The target is a bacterial DUF86 domain-containing protein.

Target sequence: MRRSFLLYLEDILESVNSILNYTGNLSFDELIIDKMRLDAIVRNFEIIGEASGKIPQDIKDKYSFIEWRKISDFRNVLAHEYFGIDYEIMWEIIKNKLPDLQKDTKSILEKEQ

Starting minibinder sequence: STKKERQERAMKPLFSLFAEVKAGVDAEEATLSSQLAAAQVLAAGGSGEGKKAVKKLKKQLVKLLRGFQPIQRKYRRILAQILQ

All structures and binding outcomes here are computed predictions, and experiments could tell a different story.

The first step tries F18L on the binder, and predicted affinity is about the same. Leucine rests against the target's F83 just as phenylalanine does, although the binder's R76 loses its own packing on that ring. A smaller hydrophobic side chain seems adequate in this setting. The starting design remains the current lead.

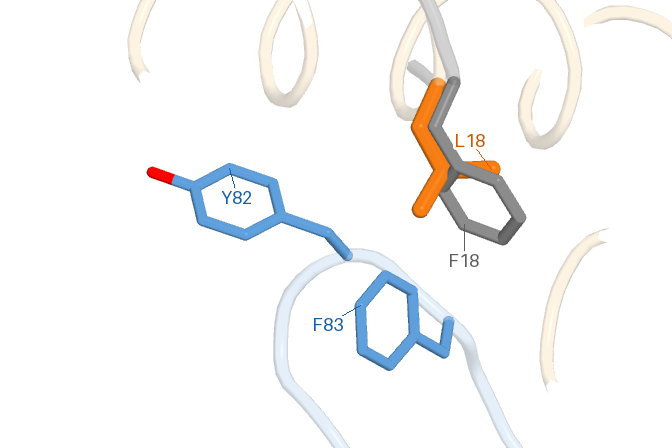
F18L beside target Y82 and F83, with the old side chain in gray, the new one in orange and target residues in blue. Throughout, dashed lines are the polar contacts of just the one model drawn; only those that persist from model to model count as bonds in the text.

With R66V/L79R, the ranking again hardly moves, so neither mutation is kept. Binder R66 lies against target F28 and forms a salt bridge with D29, whereas valine only grazes F28 and I32. At position 79, arginine still contacts target F83, plausibly through the hydrocarbon part of its side chain. The contacts don't explain why losing the salt bridge has no apparent cost.

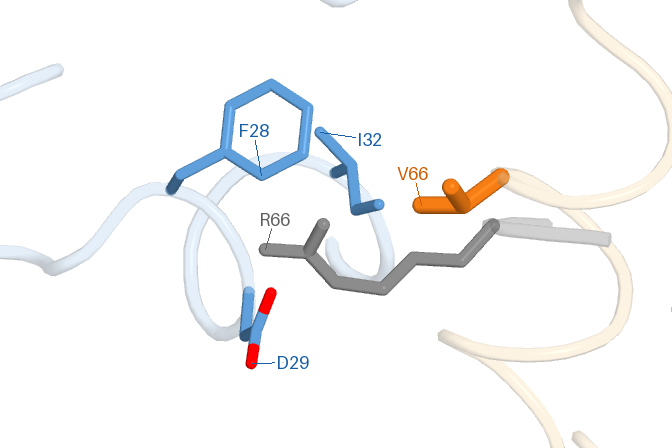
R66V with target F28, D29 and I32.

F18W/V62K comes out behind in the prediction. Tryptophan stays on target F83 and adds a hydrogen bond to the backbone of Y82, while lysine reaches target I33 as well as D29. Binder L14, Q69 and R76 also gain contacts. The larger side chains may carry a cost in crowding or buried charge, but the contacts alone don't account for the drop.

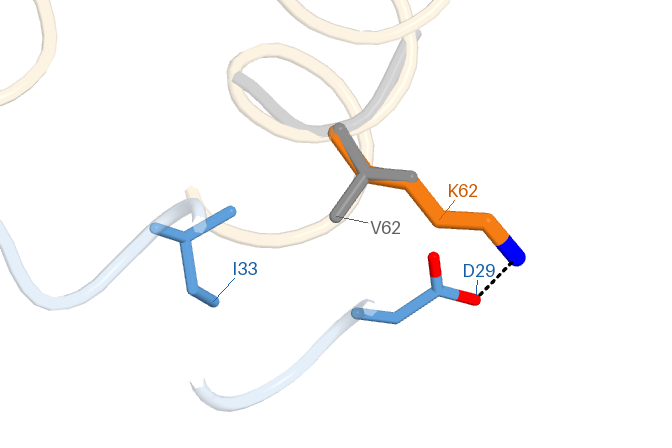
V62K next to target D29 and I33.

Next is R76P/L79A, and computed binding goes down. Binder R76 hydrogen-bonds to the backbone of target V77, leans on F83 and pairs with D86. Proline keeps only the F83 contact, and alanine at 79 has no stable hold on the target. Proline also tends to disrupt helices, so a distorted second helix in the binder is one possible cause, and the missing leucine is another.

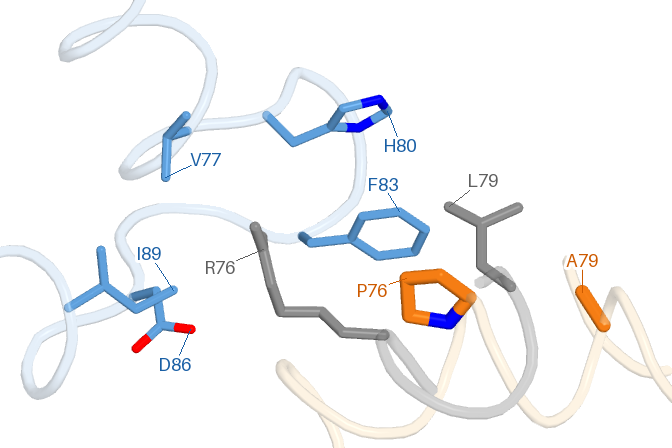
R76P/L79A with target V77, H80, F83, D86 and I89.

F18Y/R66E ranks lower than the current lead. Tyrosine touches both Y82 and F83 on the target and hydrogen-bonds to the F83 backbone. Glutamate at 66, meanwhile, puts a negative charge close to target D29, where arginine had a salt bridge. Repulsion is a likely culprit, especially as a neutral valine was tolerated there, though the tyrosine's effect can't be separated out.

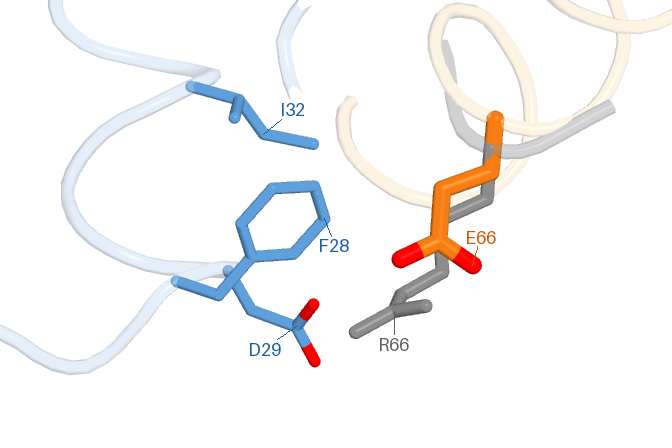
R66E near target F28, D29 and I32.

For R73Y, predicted affinity is lower. The binder's salt bridge to target E88 disappears, and tyrosine finds no lasting contact in its place. Further along the helix, binder R76 and L79 stop packing against target F83. This single mutation suggests that a positive side chain suits the acidic patch and may help keep its neighbors seated.

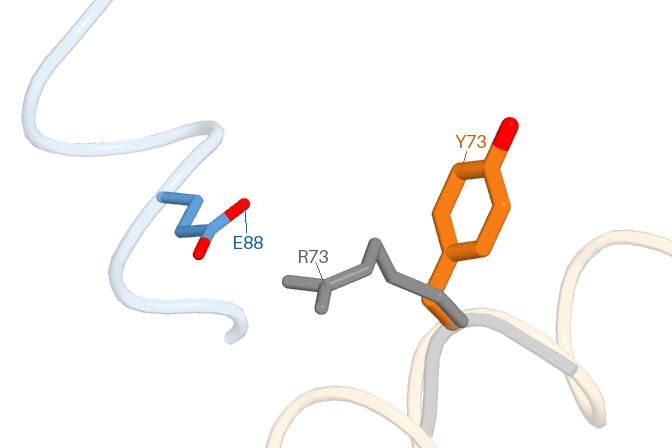
R73Y and target E88.

F15A/Y75V finishes roughly level in the prediction, leaving the starting design as the current lead. Alanine gives up the contacts that binder F15 makes with target Y82 and F83, and valine at 75 only brushes F83. Elsewhere, binder Q69 gains hydrogen bonds to the backbone of target I85 and Y87. Those may offset the lost packing, or the two binder rings may contribute less than their contacts imply.

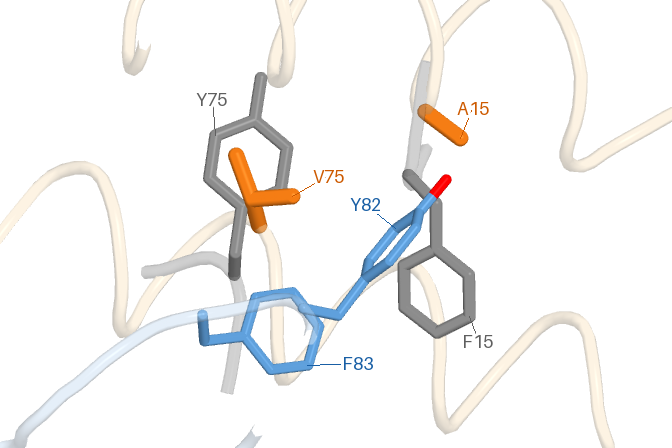
F15A/Y75V beside target Y82 and F83.

The next step, R76A, comes out ahead in the prediction and becomes the current lead. Arginine's links to target V77, F83 and D86 give way to a simple contact between alanine and H80. Binder L14 now reaches target F83, and binder L79 adds Y82. A small residue may let the helices settle more snugly around this target loop. Unlike the proline tried earlier, alanine also favors a helix, and here L79 is still in place.

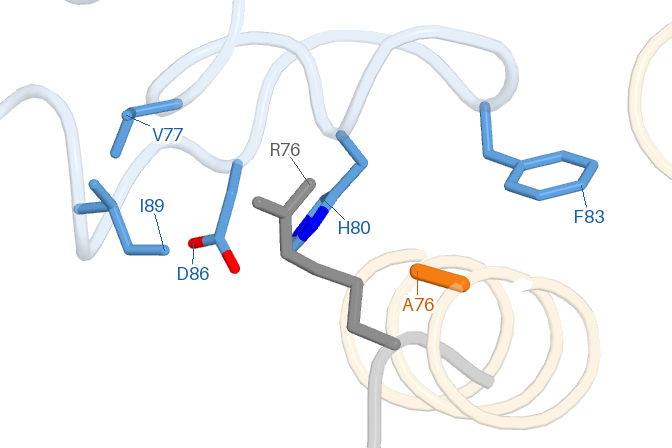
R76A among target V77, H80, F83, D86 and I89.

Adding L17S/Q69M makes computed binding go up, and both mutations are carried forward. Position 17 has no consistent contact with the target before or after. At 69, glutamine only skims target F28, D86, Y87 and E88, while methionine nestles against F28, I32 and E88. A nonpolar side chain on this partly hydrophobic surface is a plausible explanation, although an indirect contribution from the serine can't be excluded.

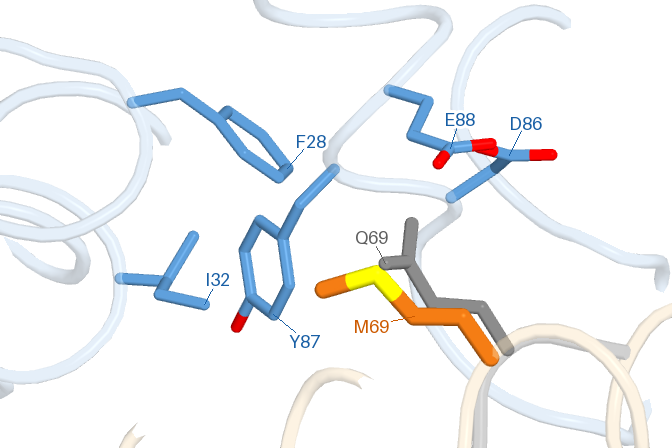
Q69M with target F28, I32, D86, Y87 and E88.

Against this new current lead, F18L/L79F ranks far lower. Leucine at 18 still touches target F83, but phenylalanine at 79 loses the hold that L79 has on target E81, Y82 and F83. Binder L14 and F15 also come off F83, and A76 leaves target H80. New contacts from binder K22 and Q72 evidently don't compensate. Since F18L was neutral earlier, the rigid ring at 79 is the natural suspect, but that earlier comparison used a different background.

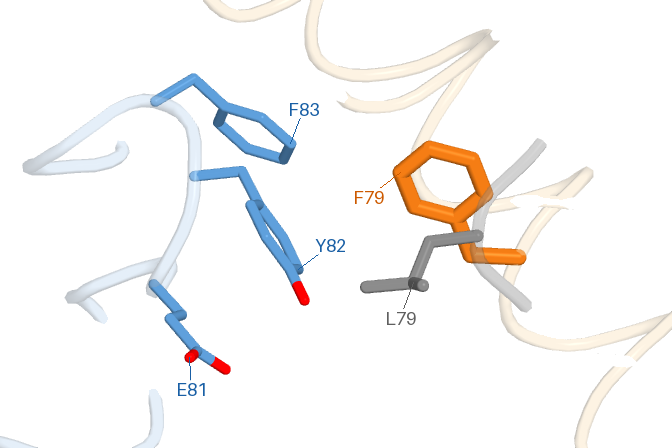
L79F alongside target E81, Y82 and F83.

With Q72E/Y75F, predicted affinity is much lower. Binder Q72 hydrogen-bonds to the backbone of target F83, whereas glutamate merely rests against that residue. Phenylalanine at 75 preserves the tyrosine's packing on F83. Binder L14 and F15 lose that ring, and A76 shifts onto it from target H80. Charged glutamate can't donate a hydrogen bond and brings another acid to the loop carrying target D86, which could explain the fall. Losing the tyrosine hydroxyl may matter too.

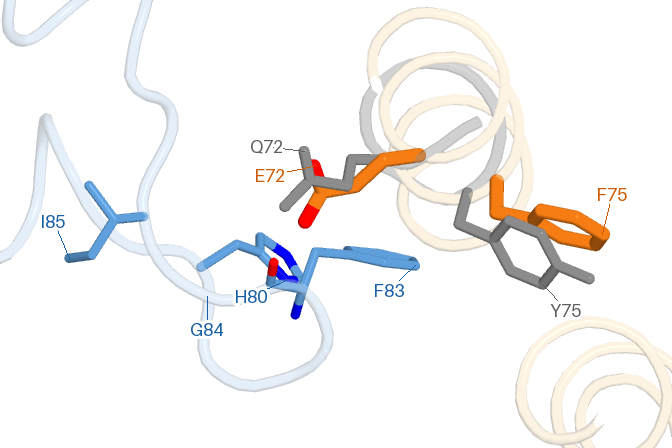
Q72E/Y75F with target H80, F83, G84 and I85.

F18I, on its own, falls behind the current lead in the prediction. Isoleucine doesn't keep phenylalanine's contact with target F83. Binder L14, M69 and A76 lose their packing on target F83, I32 and H80 respectively, while binder K22 and Q72 pick up contacts. Leucine, tyrosine and tryptophan all reach F83 from this position, so the trouble may be isoleucine's shape, which branches close to the backbone.

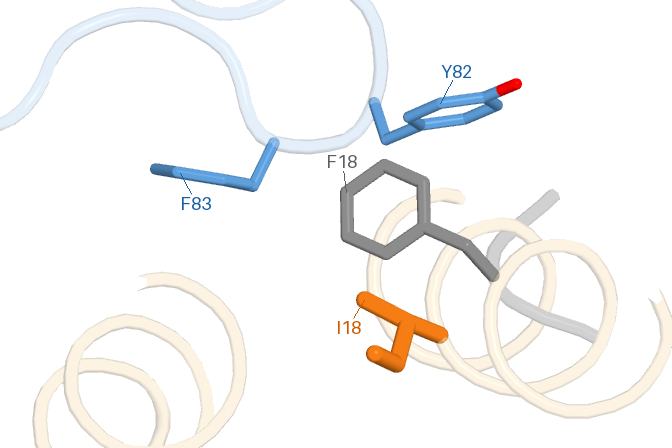
F18I near target Y82 and F83.

Computed binding goes down with R66A/Y75F. Alanine loses the packing on target F28 and the salt bridge with D29, leaving just a faint touch on I32. Phenylalanine at 75 again stays on target F83. The contacts point toward the missing arginine, yet R66V/L79R lost the same interactions without a clear penalty. Y75F appears in both this pair and Q72E/Y75F, so it may be less harmless than it looks.

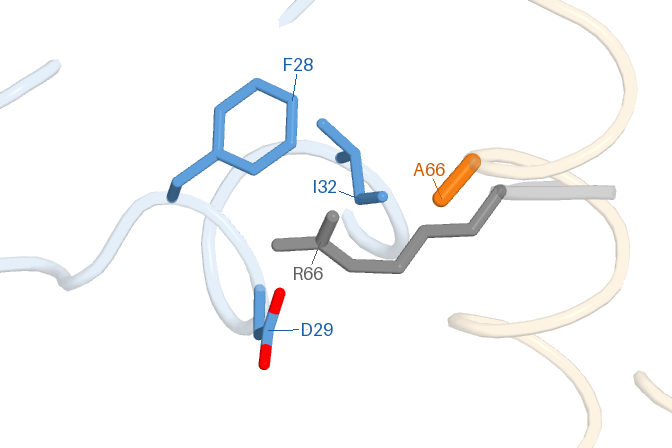
R66A with target F28, D29 and I32.

S16A/M69I ranks higher and takes over as the current lead. Neither serine nor alanine at 16 engages the target, though alanine may stabilize the binder's first helix. Isoleucine at 69 keeps the contact with target E88 but gives up F28 and I32, while binder V62 gains packing on target I33. The more compact side chain may allow a better fit nearby, but this step alone can't divide the credit.

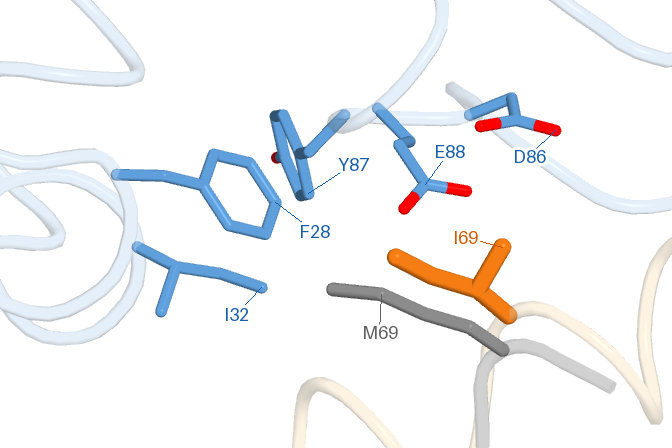
M69I among target F28, I32, D86, Y87 and E88.

I69M restores methionine while keeping A16, and predicted affinity is lower. Methionine spreads across target F28, I32, Y87 and E88, but binder V62 loses target I33. With only one residue changed, the comparison shows that isoleucine is preferred here despite touching less of the target. Its lower flexibility, or the fit it permits at V62, could be the reason. I69 stays.

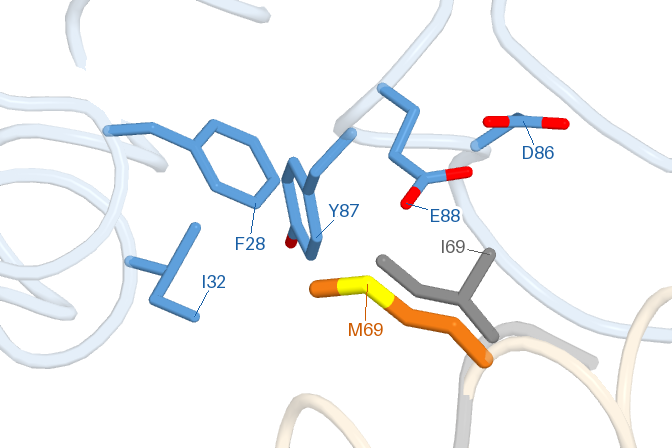
I69M with target F28, I32, D86, Y87 and E88.

T2S/V62A leaves computed binding essentially unchanged, and the pair isn't kept. Position 2 lies in a binder loop and makes no regular target contact with either side chain. Alanine at 62 retains target D29 but loses I33, while binder I69 gains target F28. These changes may balance out, which suggests that the contact between V62 and I33 isn't essential.

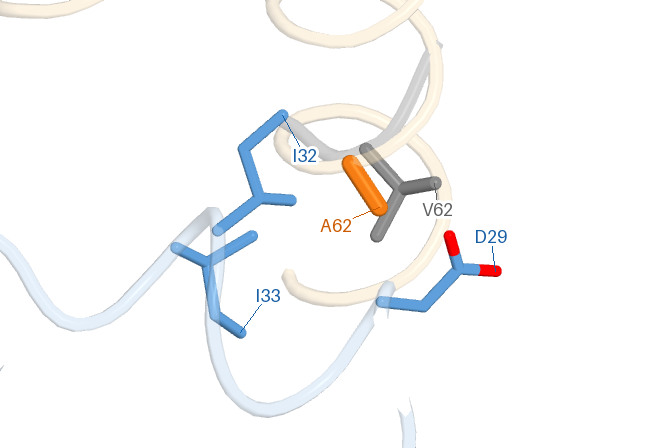
V62A beside target D29, I32 and I33.

The best design in the series carries S16A/L17S/Q69I/R76A. It ranks far higher than the start, and its interface is predicted with confidence.

Final sequence: STKKERQERAMKPLFASFAEVKAGVDAEEATLSSQLAAAQVLAAGGSGEGKKAVKKLKKQLVKLLRGFIPIQRKYARILAQILQ

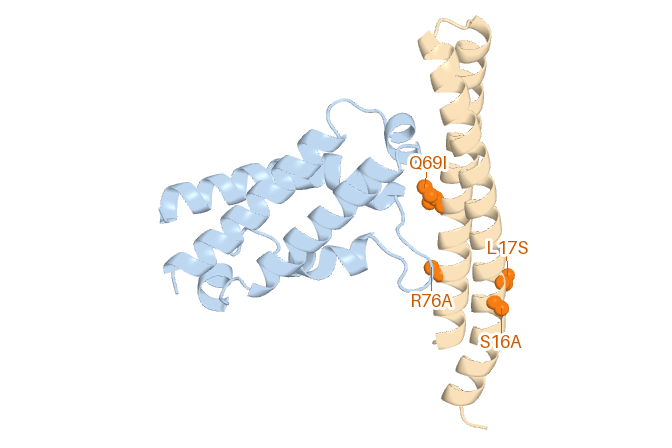
The final complex, with the target in pale blue, the binder in pale orange and the side chains of S16A/L17S/Q69I/R76A as orange spheres.

The predictions favor a binder that surrounds the target's F83 with hydrophobic and aromatic side chains. Binder L14, F15, F18, Y75 and L79 do that job, with F15 and L79 also covering target Y82, although trimming F15 and Y75 together is tolerated in the starting design. Along the same target loop, the preferred residues are glutamine at 72, which hydrogen-bonds to the backbone of F83 and I85, and a small, helix-friendly alanine at 76, against H80.

On the target's helical patch, binder K58, L61, V62 and L65 supply packing around I32 and I33. The acidic residues appear to suit positive partners, with binder R66 facing target D29 and, on clearer evidence, R73 facing D86 and E88. Between those arginines, position 69 does best with a compact, nonpolar isoleucine.

The predictions argue against tyrosine at 73 and isoleucine at 18, each tested alone. Paired mutations also cast doubt on acids at 66 or 72, proline at 76, phenylalanine at 75 or 79, and extra bulk at 18 and 62. Overall, they seem to reward side chains that let both helices fit the target, even when a longer residue would touch more of it.